# Reading a nanobody interface on dihydroneopterin aldolase

The surface covered by this nanobody has a mostly polar helical face and, beside it, a patch of aromatic side chains on strands and a loop. It belongs to 7,8-dihydroneopterin aldolase from Cyanophyceae, an enzyme of folate synthesis.

Target sequence: MDELVVRGIRAYGYTGFFDAEQELGQWFEVDMRVWVDLQPAGTSDQLGDTLDYSQAVQVVQTGIRQSRFRTIERLAADLCDRLFQHFPSLSELELTLRKLAPPIPDFSGDVSLVLRRSRP

Starting nanobody: QVKLQESGGGLVQPGESLTLSCAVSVRLSDFNDMGWYRQAPGKQREMVASINKNGFKIYLDSVKGRFTVSRDNTKNTVKLQMNSLKPEDTAIYYCNAILETGYGANQYWGQGTQVTVSS

Folding the sequences together gives this model.
């Protein structure tokens, strides 16, 4: 099974455990991997035979902007649900969600969650 | 300042249609996401329809095929066409807009307009 990868999906959102995170917000970044059979699209040259990644980016961006969860686990799960809802043919995806400004003293890195889901 | 003003709500019978309109006091083209939320008594506010600045639309599953969101950047309005209305669509409908900047995201709400579908 072939994979399609989209990296660097950024949007500003208010998901966070602390009240200050929900009030001030932060940038989130998402990478996604979907497993699809690309052979029909490679043979037919038809958009209906591939996942429209521009729509996937917009689903994720809108999901981040509209959400105000307490945990990145809940946000990542919600983003997966939105993607499955929008793309009926999508059966499996891996989503990496990064919190780009974690409120951890003296820490200059990021916090990320990798979530793998199959359509229920 | 950014102001959103809804209109078009009212009382209708099942199967009828309504068009909600949201007048926005600034340029619509600046907003990342615009759309409509609704809140029924005793329930949480839920997104009904969303349209981004590229025209990409997202709908709540239960309204898909019945409702259509659109925007007119020239008239600074966002509309929700609601067809085949059902009693479960009864709620206060709120216009919403999100402006993402380099420093944050501002979210703006209208005051709401009541839609009642008689049972």
């Amino acid at each position: 099974m072939d994979e399609l990868v989209v990296r660097g999906i950024r949007a500003y959102g208010y998901t966070g455990f602390f009240d200050a995170e929900q009030e001030l917000g932060q940038w989130f970044e998402v990478d996604m991997r979907v497993w699809v059979d690309l052979q029909p699209a490679g043979t037919s040259d038809q958009l209906g035979d591939t996942l429209d990644y521009s729509q996937a980016v917009q689903v994720v961006q809108t999901g981040i902007r509209q959400s105000r969860f307490r945990t990145i686990e809940r946000l990542a799960a919600d983003l997966c649900d939105r993607l499955f809802q929008h793309f009926p043919s999508l059966s499996e995806l891996e989503l990496t969600l990064r919190k780009l400004a974690p409120p951890i003293p003296d820490f200059s890195g990021d916090v990320s969650l990798v979530l793998r889901r199959s359509r229920p | 300042q950014v102001k959103l003003q809804e209109s078009g709500g009212g009382l209708v019978q099942p199967g009828e249609s309504l068009t909600l309109s949201c007048a926005v006091s600034v340029r619509l083209s600046d907003f990342n996401d615009m759309g409509w939320y609704r809140q029924a008594p005793g329930k949480q506010r839920e997104m009904v329809a969303s349209i981004n600045k590229n025209g990409f639309k997202i709908y709540l599953d239960s309204v898909k095929g019945r409702f259509t969101v659109s925007r007119d950047n020239t008239k600074n309005t966002v509309k929700l066409q609601m067809n085949s209305l059902k009693p479960e669509d009864t709620a206060i409908y709120y216009c919403n807009a999100i402006l993402e900047t380099g420093y944050g995201a501002n979210q703006y709400w209208g005051q709401g307009t009541q839609v009642t579908v008689s049972s």

Numbering is sequential along each chain, with no antibody scheme. The target's helical face presents Q58, V59, T62, R65 and Q66, mainly to the binder's CDR1 and CDR2. CDR3 reaches from there to the target's Y12, Y14 and W27.

All structures and binding outcomes here are computed predictions, and none comes from an assay. Each candidate edits the baseline, the best binder so far, and is compared with it.

## CDR3 and the aromatic patch

The first candidate is T101→Y/Y103→F, where the old residues graze the target's W27 and Y12, respectively. Predicted affinity declines from the baseline. Both new rings remain peripheral, and binder D61 loses its contacts with target Q85. Added aromatic surface seems to find nothing to pack against.

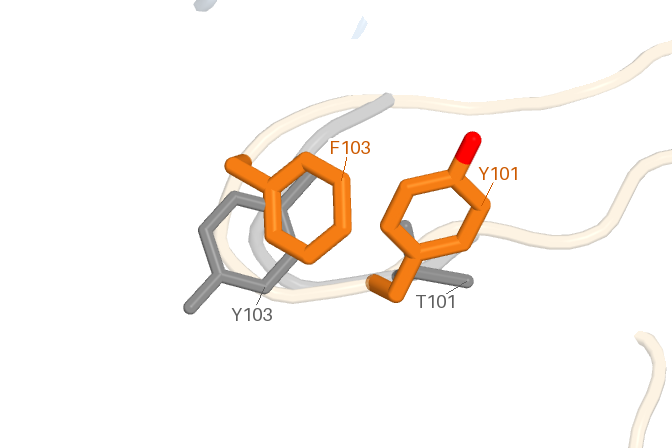
T101→Y/Y103→F, with old side chains gray and new ones orange; target residues, blue in these close-ups, are too distant to appear here. These views use one predicted model apiece and draw its polar contacts as dashes; only those that persist from model to model count as bonds in the text.

N52→L/E100→I removes a hydrogen bond to target Q58 and a well-connected glutamate. Binder E100 pairs with target R65, hydrogen-bonds to the Y12 backbone and packs against Y12 and W27. This sequence is predicted to bind much more loosely. No reliable pose emerges, plausibly because hydrocarbon side chains cannot replace those polar bonds.

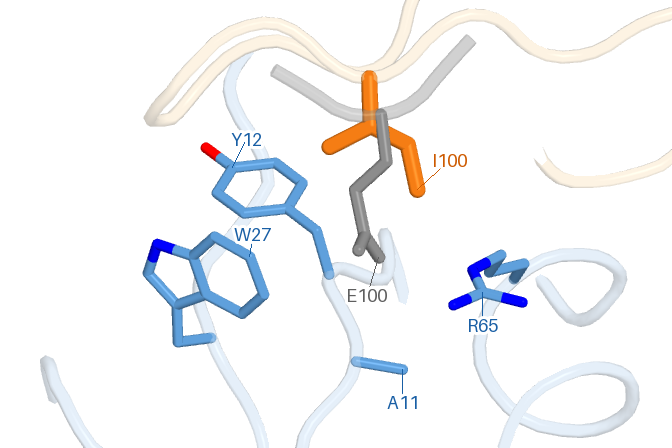
E100→I, overlaid on the baseline pose, with target A11, Y12, W27 and R65.

In Y103→D/A105→S/Q107→H, binder Y103 skims target Y12, A105 packs on Y12 and Y14, and Q107 has no lasting partner. What this variant does to predicted binding is improve it, so it becomes the baseline. S105 keeps alanine's backbone hydrogen bond to target Y14 and adds another, while D103 and H107 touch only lightly. The hydroxyl may help, although no edit is isolated.

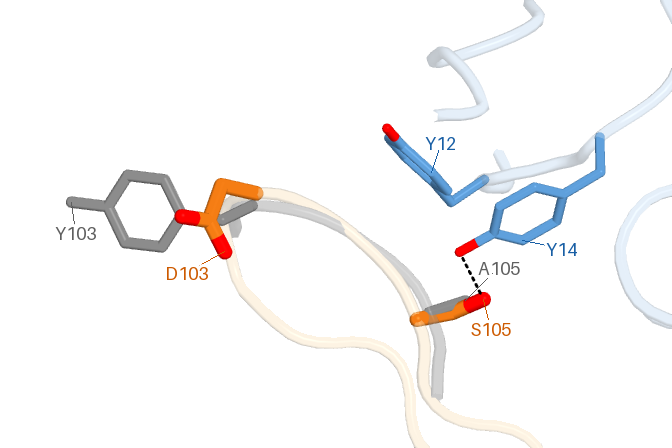
A105→S and Y103→D beside target Y12 and Y14.

## Around the target's R65

N32→R/I98→L/D103→S changes two residues that rest on target R65, with I98 also reaching Q66, and one that brushes Y12. Put simply, the binder is expected to stick far less tightly. The model cannot place it with confidence. An arginine beside R65 could repel it, and leucine branches differently from isoleucine.

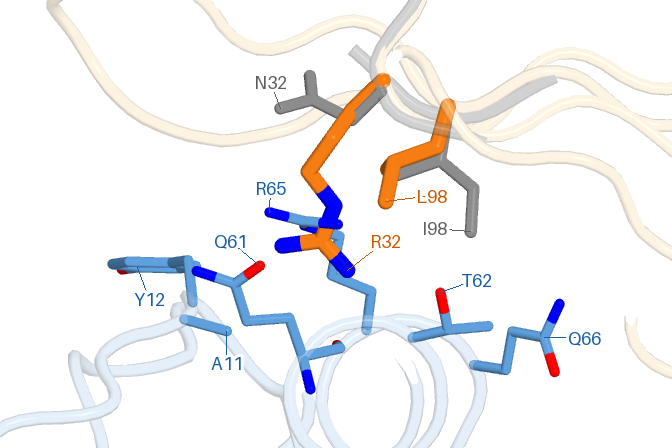
N32→R and I98→L, overlaid on the baseline pose, near target T62, R65 and Q66.

D33→P/E100→D alters both acids paired with target R65; binder D33 also hydrogen-bonds to T62. Computed affinity falls steeply, and the pose is uncertain. Proline removes a charge, while aspartate keeps one but may be too short to reach E100's partners.

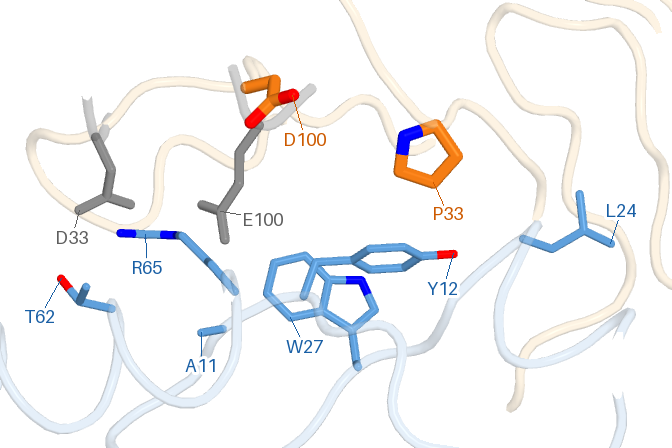
E100→D and D33→P with target Y12, W27, T62 and R65.

## CDR2 on the helical face, with CDR3 alongside

N52→P/G102→R replaces a hydrogen-bonding partner of target Q58 and a glycine that skirts W27. The sequence is predicted to bind about as tightly as before, and the baseline stays. P52 and binder N54 pack on Q58, while the R102 backbone bonds to W27. Gains may offset losses, and N52's hydrogen bond appears dispensable here.

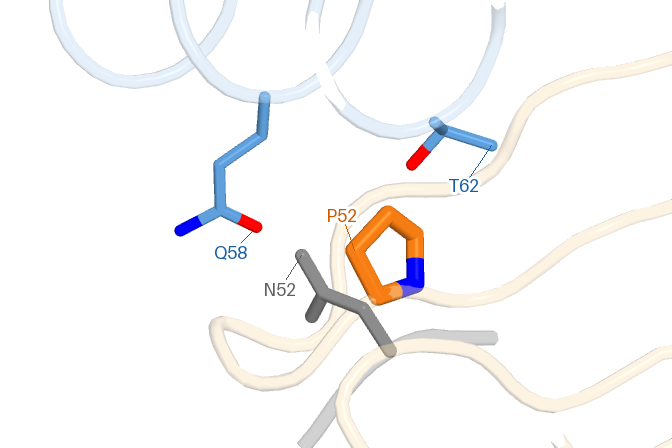
N52→P beside target Q58 and T62.

In S50→R/I98→L/G104→Q, the serine hydrogen-bonds to target Q66, the isoleucine lies against R65 and Q66, and the glycine grazes Y12 and Y14. The variant sharply reduces predicted binding and has no dependable pose. Arginine may crowd the serine's space, but I98→L is again a suspect.

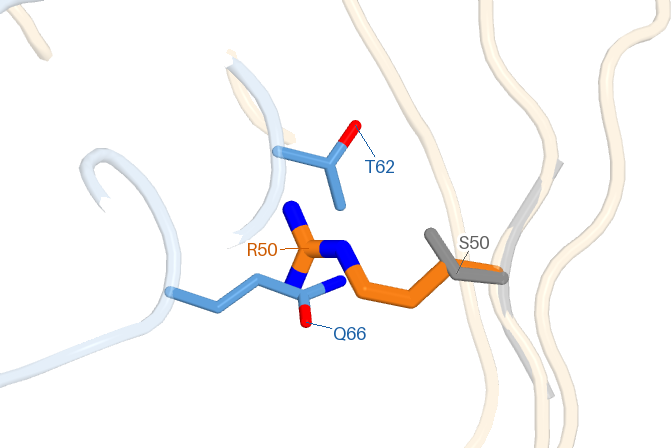
S50→R, overlaid on the baseline pose, with target T62 and Q66.

F56→V/G104→E exchanges a ring lying across target Q55, Q58, V59 and H86, together with that same peripheral glycine. Put simply, the modelled binder sticks more tightly, and both edits carry forward. V56 packs only on Q58, and E104 stays marginal. Elsewhere, binder N54 meets Q58, and D103 packs on Y12 and hydrogen-bonds to W27. Perhaps the loops settle better without the ring.

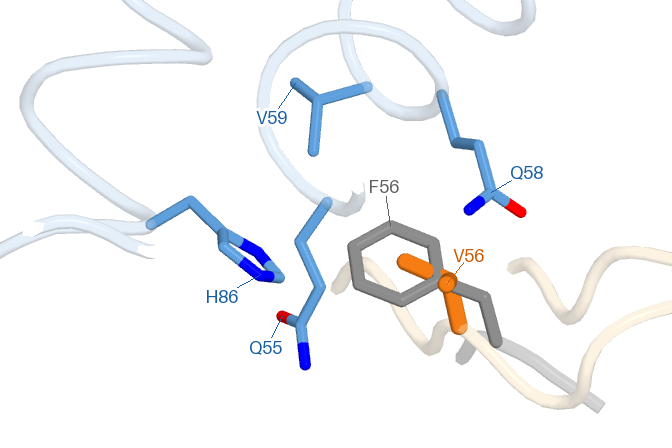
F56→V among target Q55, Q58, V59 and H86.

## Between the helix and the aromatic patch

D33→G/G102→N/H107→Y edits the aspartate bound to target T62 and R65, a glycine near Y12 and W27, and a histidine that now bonds to the R65 backbone and packs on Q66. Predicted affinity drops far below the baseline. The placement is unresolved; losing D33's salt bridge is a likely cost, and tyrosine may fit poorly.

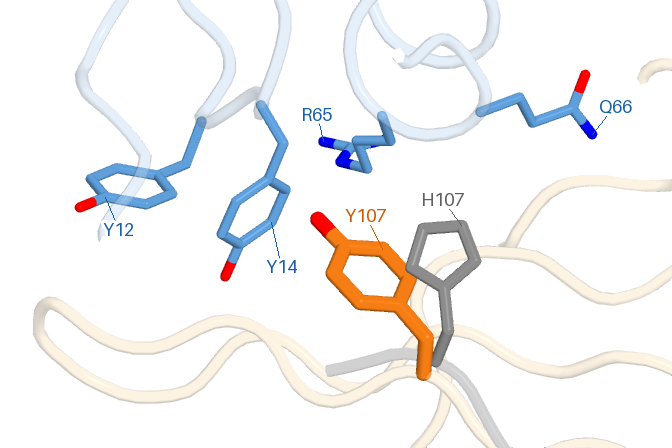
H107→Y, overlaid on the baseline pose, with target Y12, Y14, R65 and Q66.

G102→E/E104→K changes residues that only brush the target's aromatic patch. This sequence is predicted to bind more tightly and becomes the baseline. The E102 backbone bonds to target W27, and binder E100 gains packing on A11, although D103 and S105 give up some contacts. K104 remains peripheral, so the contacts do not explain any role for its reversed charge.

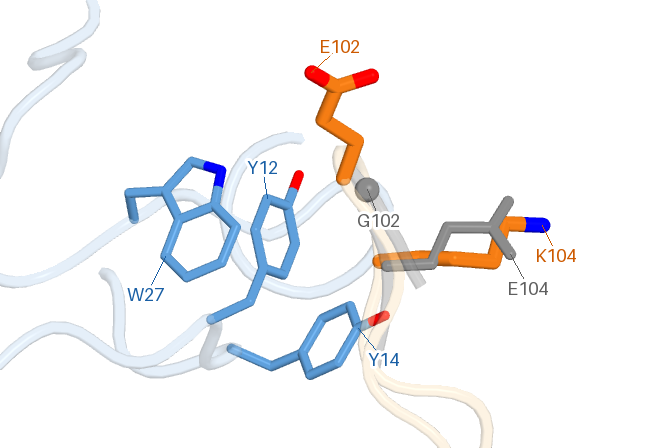
G102→E/E104→K near target Y12, Y14 and W27.

In N32→D/Y59→K/S105→N, binder N32 rests on target R65, Y59 grazes Q85, and S105 hydrogen-bonds with Y12 and Y14. The variant reduces computed binding. The contacts persist and N105 even adds packing on Y14, leaving the decline unexplained. D32 forms no salt bridge despite lying beside R65.

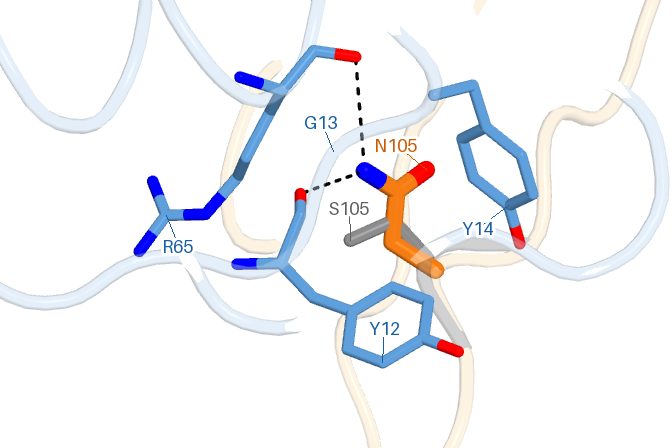
S105→N with target Y12, Y14 and R65.

E100→L/K104→N/H107→N replaces the glutamate linking target R65 to the aromatic patch, a lightly touching lysine, and the histidine bonded to the R65 backbone. The binder is expected to stick much less tightly, and no convincing pose forms. Leucine, like isoleucine earlier, cannot supply E100's salt bridge, which may be decisive.

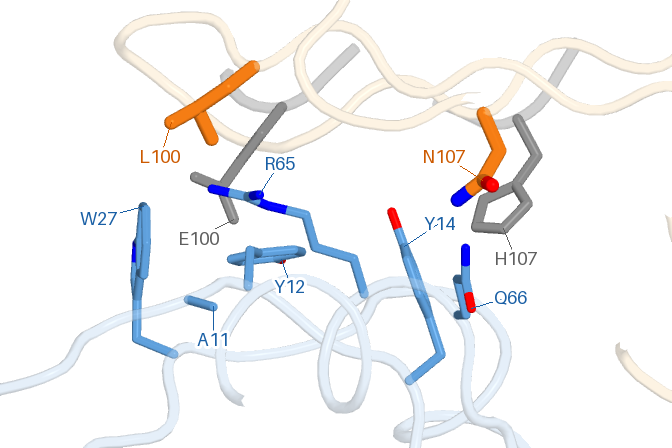
E100→L and H107→N with target Y12, W27, R65 and Q66.

## Beside the target's Q66

I98→T/D103→Q changes the isoleucine packed on target R65 and Q66 and an aspartate whose backbone bonds to Y12. Predicted affinity declines greatly. Q103 preserves that bond, but T98 hardly reaches R65, which points to lost packing as the cause.

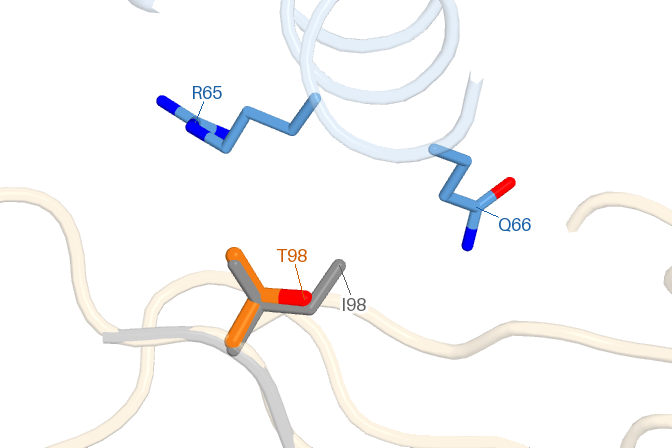
I98→T beside target R65 and Q66.

N54→G/I98→S pairs the same isoleucine with an asparagine that packs on and hydrogen-bonds to target Q58. This sequence binds far more loosely in the model. Both new residues retain only glancing contact, and extra packing by binder N52, V56 and S105 evidently fails to compensate. Position 98 seems to need its hydrophobic bulk.

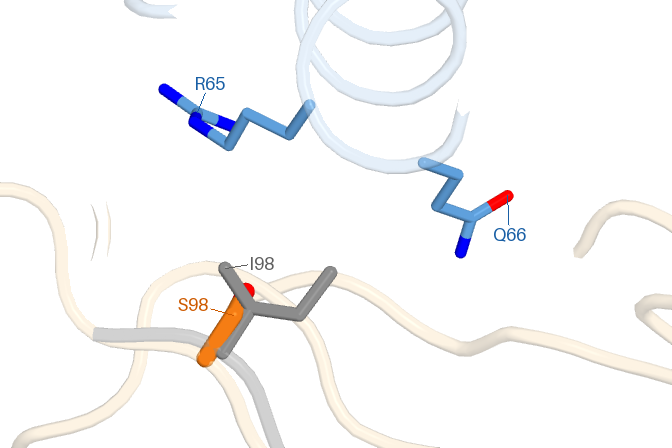
I98→S beside target R65 and Q66.

## The serines facing Q66 and Y14

S50→R/S105→N replaces hydrogen-bonding partners of target Q66 and of Y12 and Y14, respectively. The variant greatly reduces predicted binding, leaving no trustworthy pose. Since N105 was compatible with a bound pose earlier, R50 is the likelier culprit.

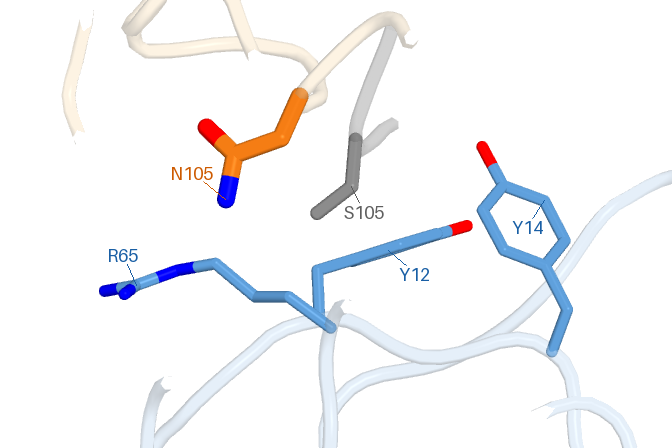
S105→N, overlaid on the baseline pose, with target Y12, Y14 and R65.

K57→Y/E100→L/S105→M edits a lysine that skims target H86, the glutamate paired with R65, and the serine bonded to Y12 and Y14. Put simply, the binder is predicted to stick far less tightly. Its position is indeterminate, perhaps because hydrophobic side chains leave the target's polar groups without partners.

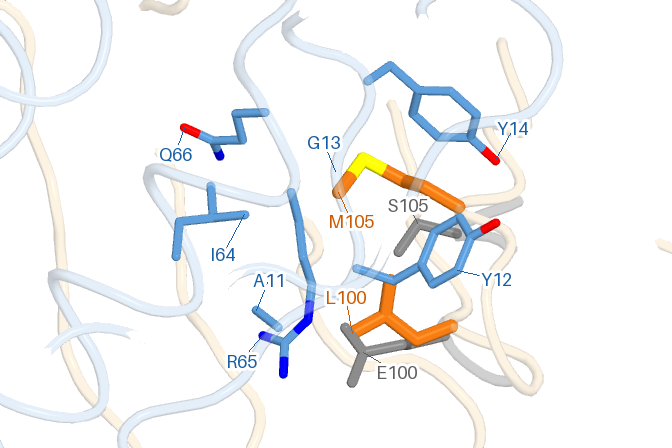
E100→L and S105→M, overlaid on the baseline pose, with target Y12, Y14 and R65.

In S50→Q/T101→N, the serine bonds to target Q66 and the threonine just reaches W27. Computed affinity falls well below the baseline, with no settled pose. Glutamine can hydrogen-bond too, so its greater length may be the problem, as with arginine.

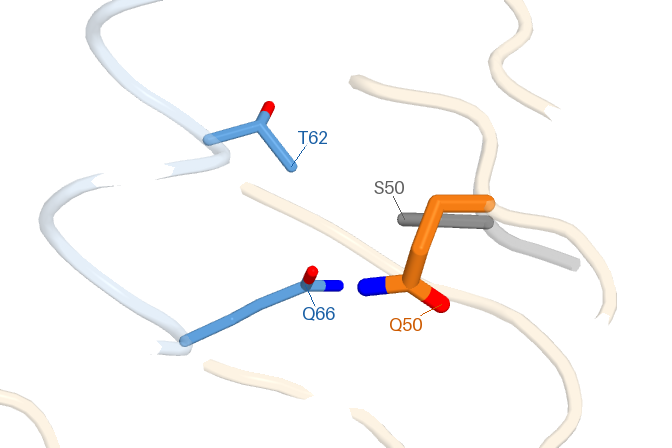
S50→Q beside target T62 and Q66.

S105→Y/H107→T exchanges the residues bonded to the backbones of target Y12 and R65, respectively. This sequence is predicted to bind much more loosely, and its docking is uncertain. Tyrosine may be too bulky for the serine's site, and threonine too short to replace histidine.

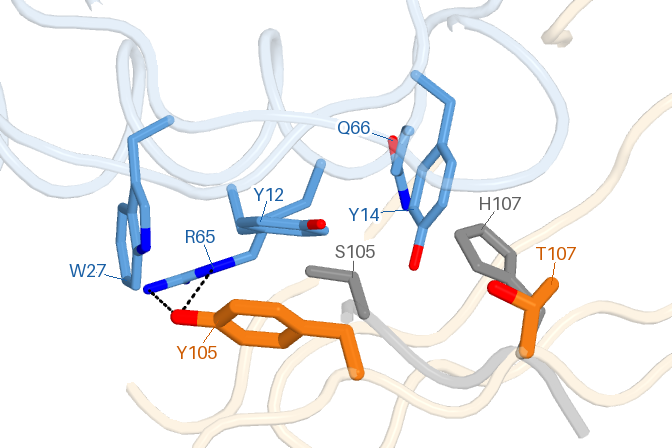
S105→Y/H107→T with target Y12, Y14, R65 and Q66.

## What this surface asks of a binder

The best design is the baseline established by G102→E/E104→K. Relative to the start it carries F56→V/G102→E/Y103→D/G104→K/A105→S/Q107→H, and it is predicted to bind far better, with a confidently modelled interface.

Final nanobody: QVKLQESGGGLVQPGESLTLSCAVSVRLSDFNDMGWYRQAPGKQREMVASINKNGVKIYLDSVKGRFTVSRDNTKNTVKLQMNSLKPEDTAIYYCNAILETEDKSNHYWGQGTQVTVSS

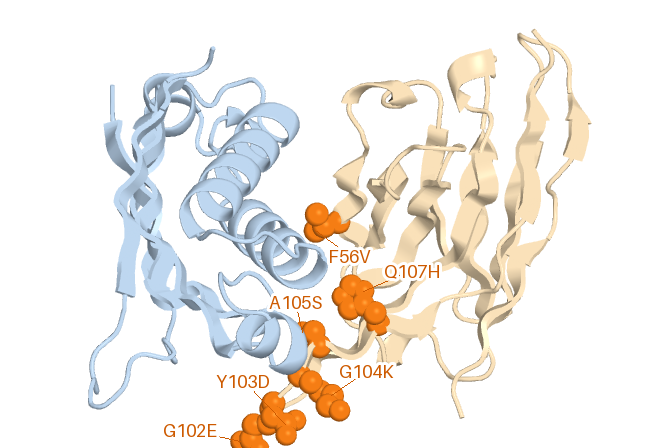
The final complex, with the target pale blue, the binder pale orange and side chains that differ from the start as orange spheres.

The predictions favor a binder organized around target R65, with D33 and E100 supplying negative charge and I98 packing against R65 and Q66. Glutamate's length appears to let position 100 also reach target Y12 and W27. Small hydrogen-bonding serines suit binder position 50, facing Q66, and position 105, facing Y12 and Y14. H107 bonds to the R65 backbone, and I58, never edited, covers target V59 and T62.

There is more freedom at binder positions 52 and 56, near target Q58, and at 102 to 104, where charged residues are accommodated and the final hydrogen bonds come from the binder's backbone.

The predictions argue against removing either acid paired with R65, shortening E100, reshaping or shrinking I98, enlarging S50, and placing bulky hydrophobic residues at 105. Every candidate combines edits, so these preferences are inferences from recurring patterns.